The target is a TIGR01244 family protein. Its site combines a helical face, neighbouring loops and a bit of strand, and the binder is a helical miniprotein of 76 residues.

Target sequence: MSVSIISHNSDFGTTGQIFQEDIPEIVAAGYQTVIDNRPDFEGGLDQPQHTDIEEAVKSAGLTFAYLPVISGQITLAQVQQMAELLDTLPKPILAFCRSGARSTNLYQLALQLG

Starting binder: QDLRALAQRIGRRLRRRARGVEPRTARRILAIYGRGARALAEFKRRHPDVADGEFANAYHVLEQIVLAHIERAKRQ

Predicted complex (target, then binder):
């Protein structure tokens, strides 16, 4: 299974749900940080827990952050938190949720805080 | 269609709220809304399968961001 990454610029990309076996491809694409925006249990039992993804990401030498946002319920506080992660974590950053849409909206909104 | 109307209503509210801000500053702040709204509209056009509710949510958060800029400008 290959990862379908949308590169928004040299610092930031988004994708849909990833699995532990996707991490080598993410490393090969040059990403240094993975941000998980998908709440655990959203996709039922077939969705990896964020802690399993975190373990795989960190074992590959990358940085991981968990900032879950519920579909249609992004808050200003979450946008502020995303902005802090984007400012402080090693780039380039790959963020994901179910489809990448929430991660993309978080990113675009975070850009408007500065 | 509904998202376009929402974006326009928010724009009108923000312009009303910016009354009393120095005009050049108000233009700069309202341009933040313009850029953010265009980015959201572009993303929706490229991904029509994403639910309108996701975008409606994002427009309302953008409004909150721009209101914060307006309120900060009024205190200066």
């Amino acid at each position: 299974m290959s990862v379908s990454i949308i590169s928004h610029n040299s610092d930031f990309g988004t994708t849909g749900q990833i699995f532990q076996e996707d991490i080598p491809e993410i490393v090969a694409a040059g990403y240094q940080t993975v941000i998980d925006n998908r709440p655990d249990f959203e996709g039922g039992l077939d969705q990896p827990q964020h802690t399993d993804i975190e373990e795989a990401v960190k074992s590959a030498g990358l940085t991981f952050a968990y900032l879950p946002v519920i579909s249609g319920q992004i808050t200003l506080a979450q946008v502020q938190q995303m902005a802090e992660l984007l400012d402080t974590l090693p780039k380039p950053i790959l963020a994901f949720c179910r489809s990448g849409a929430r991660s993309t909206n978080l990113y675009q909104l975070a850009l408007q805080l500065g | 269609q509904d998202l376009r109307a929402l974006a326009q209503r928010i724009g009108r509210r923000l312009r009303r709220r910016a009354r009393g801000v120095e005009p050049r500053t108000a233009r700069r702040i309202l341009a933040i809304y313009g850029r953010g709204a265009r980015a959201l509209a572009e993303f929706k056009r490229r991904h029509p399968d994403v639910a309108d509710g996701e975008f409606a949510n994002a427009y309302h958060v953008l409004e909150q961001i721009v209101l914060a800029h307006i309120e900060r400008a009024k205190r200066q």

All structures are computed, and each change in binding reflects a prediction of the interface rather than a measurement.

## Design 1

Q: In the binder's second helix, A39 grazes target Q108 and F43 rests on target A101, T104 and N105. Could you tell me whether A to R at position 39, with F to W at position 43, improves predicted affinity?

A: No, predicted affinity drops. R39 makes only glancing contacts, while W43 trades target A101 and N105 for H8. The larger ring may fit poorly.

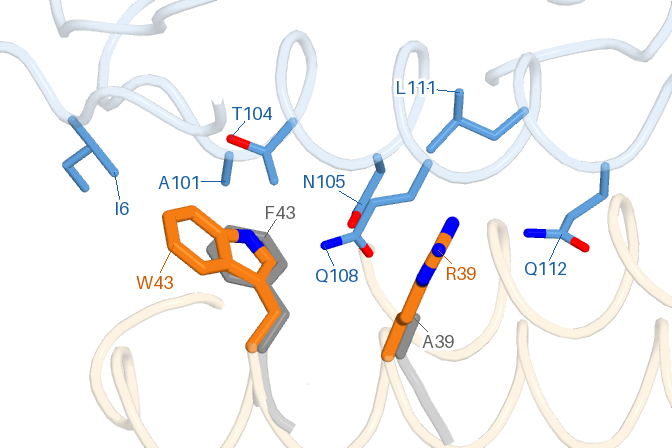
Mutations at 39 and 43 near target T104, N105 and Q108, with old side chains gray, new ones orange and target residues blue. Each close-up shows one of several predicted models, with close polar atoms joined by dashes; some don't hold up in repeat predictions, and the text doesn't count them.

## Design 2

Q: Binder loop residue H47 brushes target I6, and H69 in the third helix hydrogen-bonds to target Q112's backbone. Do H to F at position 47 and H to K at position 69 make a stronger predicted binder?

A: Yes, it is predicted stronger, and both mutations are kept. F47 lies against target S99, G100 and A101, while K69 bonds to the backbone of target Q112, L113 and G114. A flexible, positive lysine plausibly suits the oxygens at this helix end.

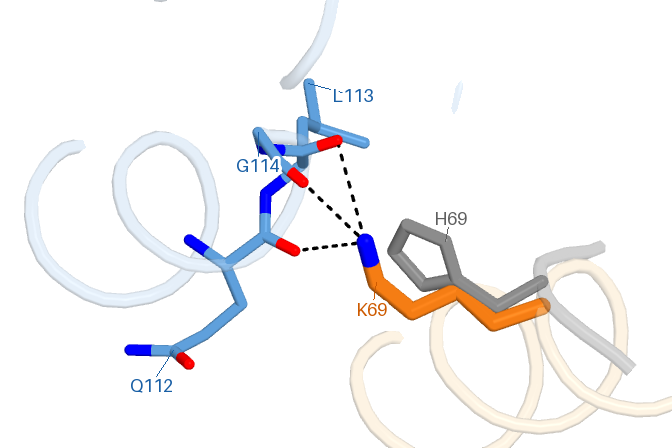
H to K at position 69, with target Q112, L113 and G114.

## Design 3

Q: Binder I32, in the second helix, touches target Q112, and L62, in the third, touches target L109 and Q112. Are I to E at position 32 and L to R at position 62 bad news?

A: Yes, predicted binding suffers. R62 adds a hydrogen bond to target Q112, but E32 hardly reaches it and binder K69 loses backbone bonds. Charges may be costly on this partly greasy surface.

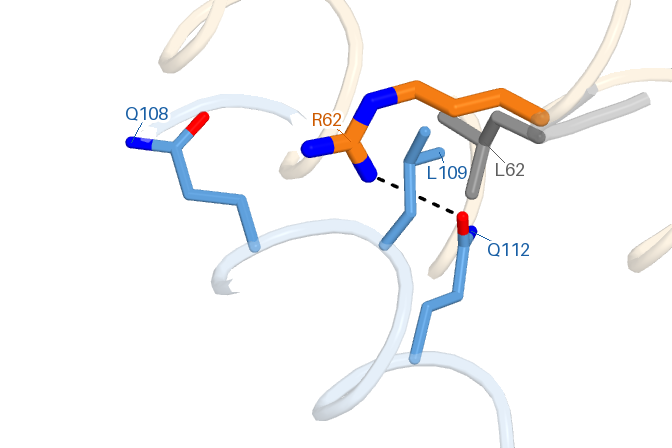
L to R at position 62, with target L109 and Q112.

## Design 4

Q: Binder L40 grazes target N105 and A58 rests on it, while binder L62 and K69 hold that helix farther along. Does affinity improve with L to I at position 40, A to Y at 58, L to V at 62 and K to Y at 69?

A: No, predicted affinity drops sharply. The binder cannot be placed reliably, so contacts offer no explanation.

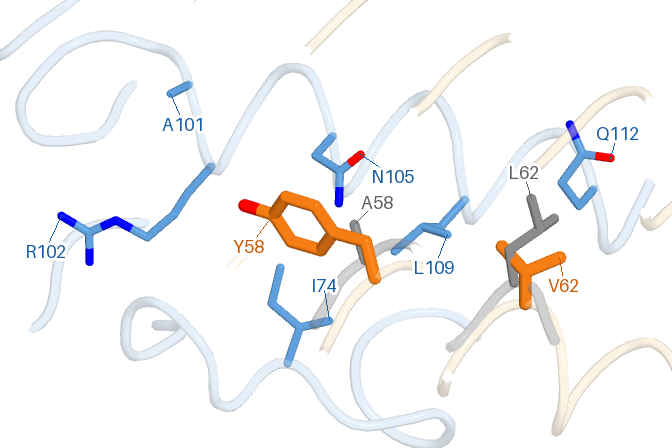
Mutations at 58 and 62, with target N105, L109 and Q112.

## Design 5

Q: Binder L62 lies against target L109 and Q112. Does L to I at position 62 alone give a stronger binder?

A: No, it is predicted far weaker. I62 loses target L109, and binder F47 shifts off target G100 and A101. Both side chains are hydrophobic, so shape probably matters: isoleucine branches closer to the backbone.

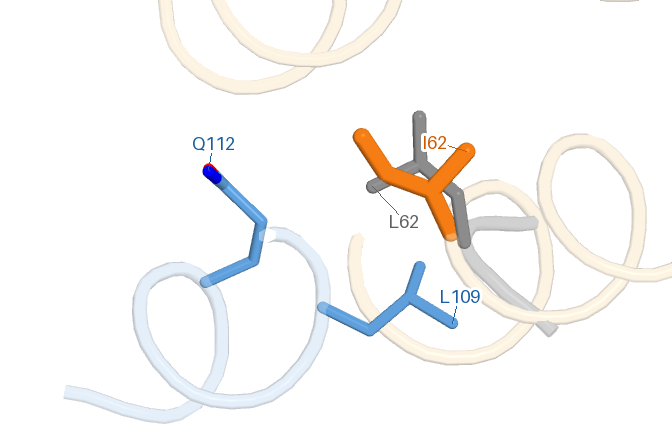
L to I at position 62, with target L109 and Q112.

## Design 6

Q: Binder R46, in the second helix, leans on target I6. Is R to Q at position 46 bad news?

A: No, good news: predicted binding rises, making this the best design so far. Q46 only skims target I6, so contacts do not explain the gain. Removing a charge beside a hydrophobic residue may help.

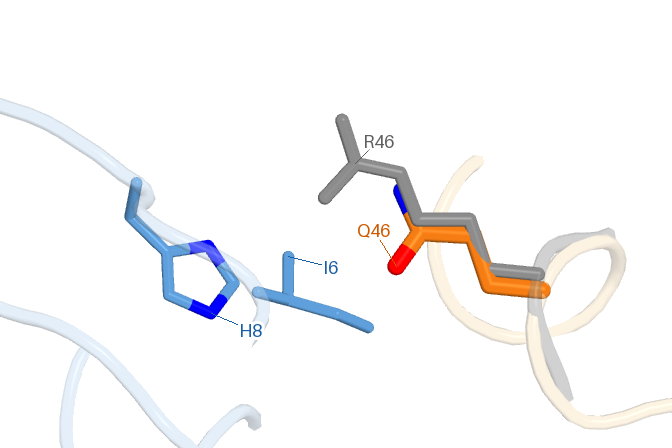
R to Q at position 46, with target I6 and H8.

## Design 7

Q: Binder A68, in the third helix, has no lasting target contact. Can you say whether A to Q at position 68 improves affinity?

A: No, predicted affinity is steady, and alanine stays. Q68 just brushes target L76, probably too lightly to matter.

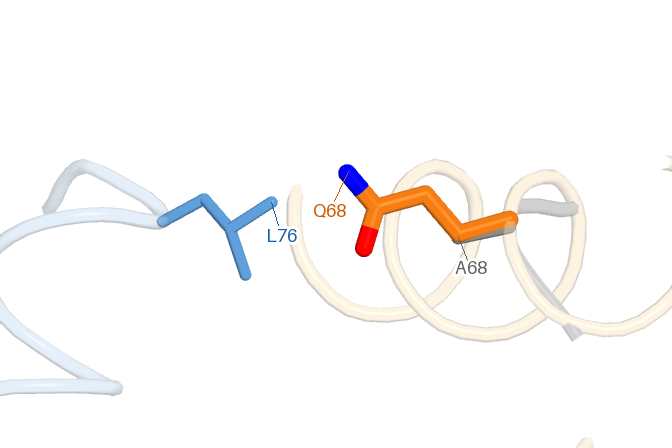
A to Q at position 68, with target L76.

## Design 8

Q: Binder F43 now touches target T104 and Q108. In the third helix, E54 bonds to target S71 and R102, N57 to the backbone of target Q73 and I74, and K69 to that of target Q112 and L113. Do F to M at position 43, E to N at 54, N to Y at 57 and K to L at 69 strengthen binding?

A: No, predicted binding is far weaker, and no trustworthy arrangement emerges. Disrupting several polar anchors together is a possible cause.

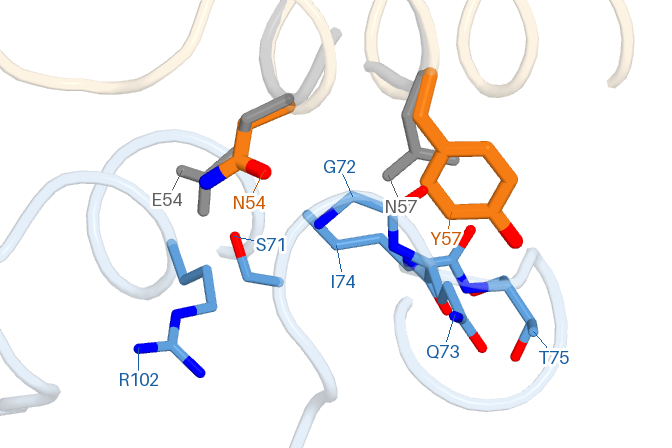
Mutations at 54 and 57, laid onto the earlier design's pose, with target S71, Q73, I74 and R102.

## Design 9

Q: Binder F43 meets target T104 and Q108, and loop residue V50 covers target A101. Are F to M at position 43 and V to A at position 50 bad news?

A: Yes, modelled binding suffers. M43 keeps only target T104, and A50 scarcely reaches target A101. Thinner packing at either position could be responsible.

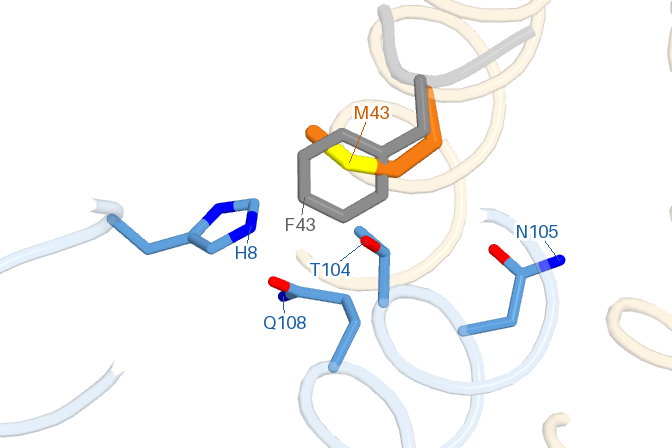
F to M at position 43, with target T104 and Q108.

## Design 10

Q: Binder Q8, in the first helix, makes no consistent target contact. Would you expect Q to E at position 8 to improve affinity?

A: No, computed affinity is steady, and glutamine stays. E8 also lies off the interface, which likely explains this.

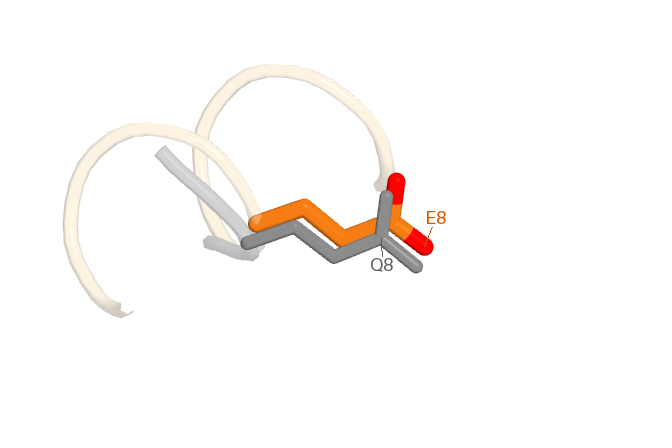
Q to E at position 8, with no target residue close enough to draw.

## Design 11

Q: Binder E54 bonds to target S71 and forms a salt bridge with target R102, while N57 holds the backbone of target Q73 and I74. Do E to T at position 54 and N to Q at position 57 make a stronger binder?

A: No, it is predicted much weaker. The bonds to target S71 and I74 survive, but the salt bridge and the Q73 bond go. Threonine lacks the charge, and glutamine may be too long for this loop.

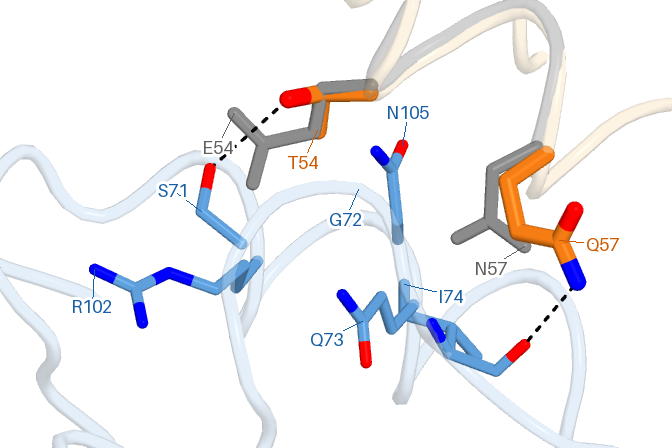
Mutations at 54 and 57, with target S71, Q73, I74 and R102.

## Design 12

Q: Binder F47 covers target S99 to A101, and I65, in the third helix, nestles among target L76, L109, Q112 and L113. Are F to Y at position 47 and I to F at position 65 bad news?

A: Yes, predicted binding suffers badly. Y47 gains a hydrogen bond to target T104, but F65 loses target L109, and binder I32 and K69 lose contacts with target Q112. A rigid ring may fit poorly among those leucines.

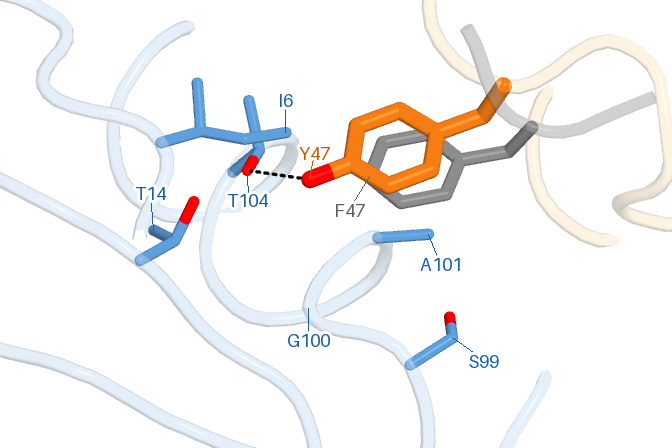
F to Y at position 47, with target I6, A101 and T104.

## Design 13

Q: Binder E54 engages target S71, G72 and R102, and A58 sits against target N105. Could you tell me whether E to D at position 54, with A to V at position 58, improves affinity?

A: No, predicted affinity drops. The shorter D54 loses target R102. V58 adds target L109, but binder V50, F55 and V61 lose contacts, perhaps because the added bulk pushes the surfaces apart.

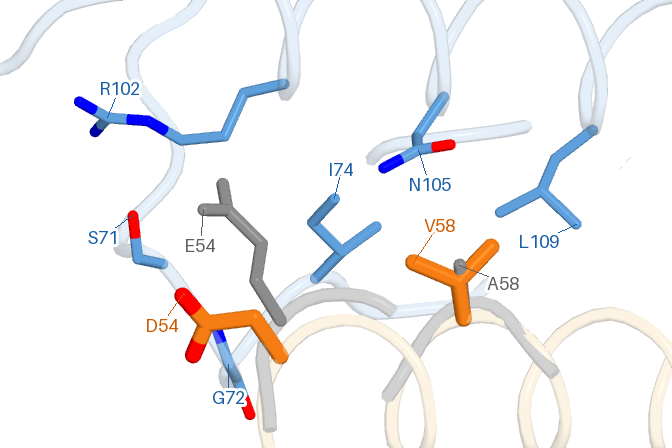
Mutations at 54 and 58, with target S71, R102, N105 and L109.

## Design 14

Q: Binder F43 touches target T104 and Q108, while binder R27 (second helix), A51 (loop) and A68 lack stable contacts. Do R to D at position 27, F to S at 43, A to D at 51 and A to Q at 68 make a stronger binder?

A: Yes, it is predicted far stronger and becomes the best design so far. S43 hydrogen-bonds to target N105, which binder L40 now rests against. D27 and D51 make no steady contact, and Q68 grazes target L76. Small, polar serine may let the helix settle closer, though no design isolates it.

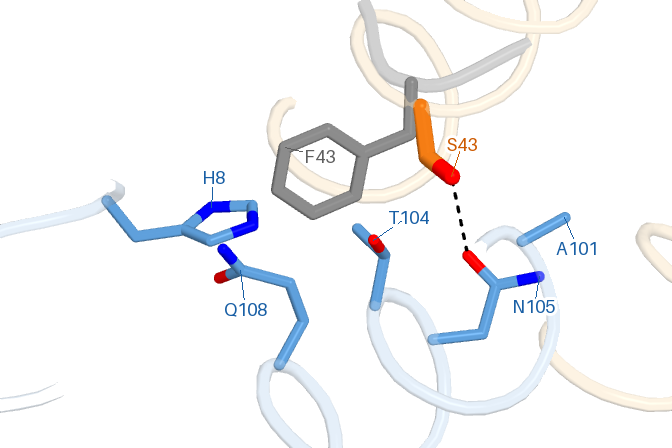
F to S at position 43, with target T104, N105 and Q108.

## Design 15

Q: Binder F47 now covers target S99, G100, A101 and T104. Is F to Y at position 47 alone bad news?

A: No, the prediction is neutral, and phenylalanine stays. Y47 adds hydrogen bonds to target T14 and T104, perhaps only repaying the cost of shedding water. This points toward F65 as the problem in design 12, although the backgrounds differ.

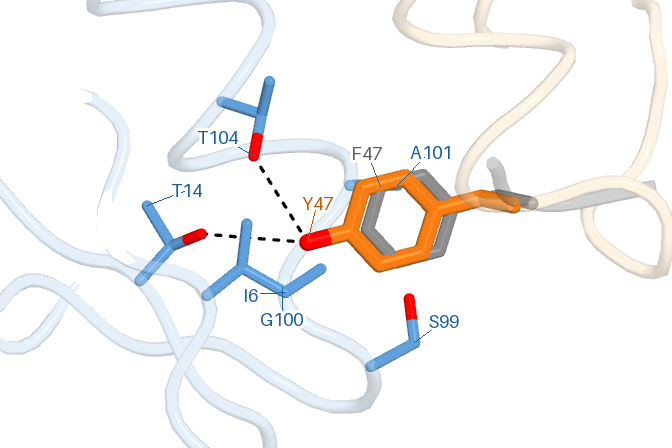
F to Y at position 47, with target T14 and T104.

## Design 16

Q: Binder S43 bonds to target N105, and E54 bonds to target S71 while pressing against that loop. Does affinity improve with S to Y at position 43 and E to S at position 54?

A: No, predicted affinity falls steeply. Y43 meets target H8, T104 and Q108, but neither it nor binder L40 holds target N105. S54 still bonds to target S71, so bulk at 43 is a plausible but unproven cause.

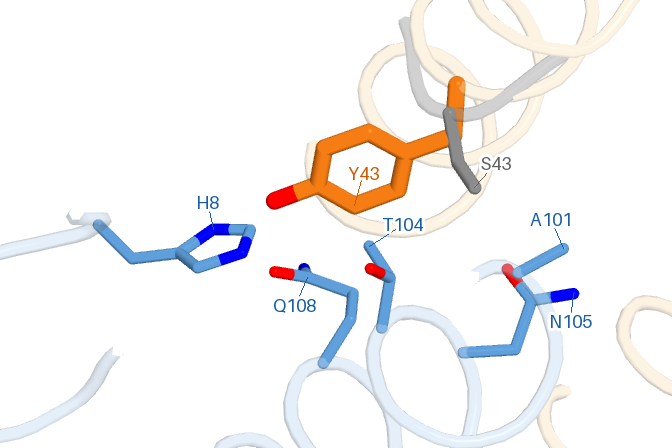
S to Y at position 43, with target H8, T104, N105 and Q108.

## Design 17

Q: Binder F47 spans target S99 to A101 and T104. Does F to H at position 47 give a stronger binder?

A: No, it is predicted to bind about as well, and phenylalanine stays. H47 still covers target S99 to A101, suggesting that various rings serve and that K69 may have mattered more in design 2.

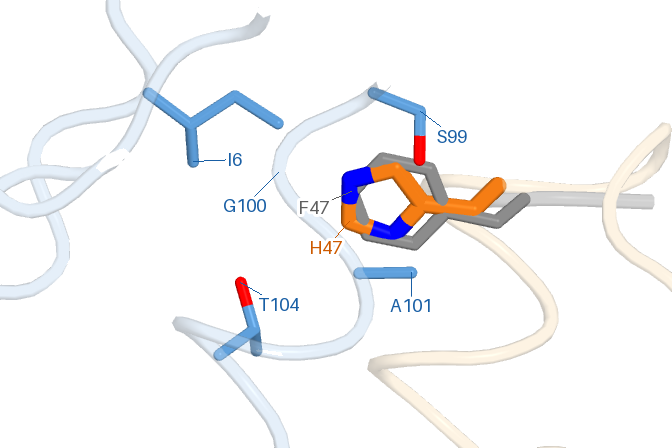
F to H at position 47, with target S99, G100 and A101.

## What the target wants

Design 14 is the best overall, with far better predicted binding than the start. It carries D27, S43, Q46, F47, D51, Q68 and K69.

Final binder: QDLRALAQRIGRRLRRRARGVEPRTADRILAIYGRGARALAESKRQFPDVDDGEFANAYHVLEQIVLQKIERAKRQ

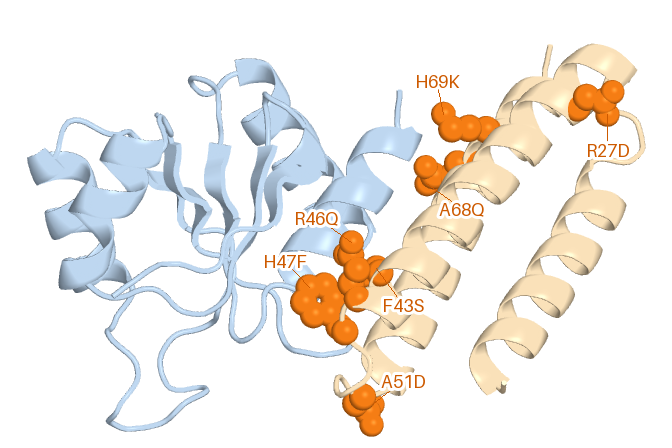
The final complex, with the target pale blue, the binder pale orange and side chains changed from the start as orange spheres.

The predictions favor a third binder helix with a hydrophobic middle, where V61, L62 and I65 surround target L109. Polar anchors flank it: binder E54 at target S71, N57 on the backbone of target Q73 and I74, and K69 on that of target Q112 and L113. They also favor small binder residues, S43 and A58, facing target N105, glutamine over arginine at 46, and a ring at 47.

They disfavor isoleucine at 62 most directly. Designs with charges at 32 and 62, more bulk at 58 or 65, large rings at 43, or replacements for E54 and N57 also fare worse, but those lessons are less certain because the mutations come in combinations.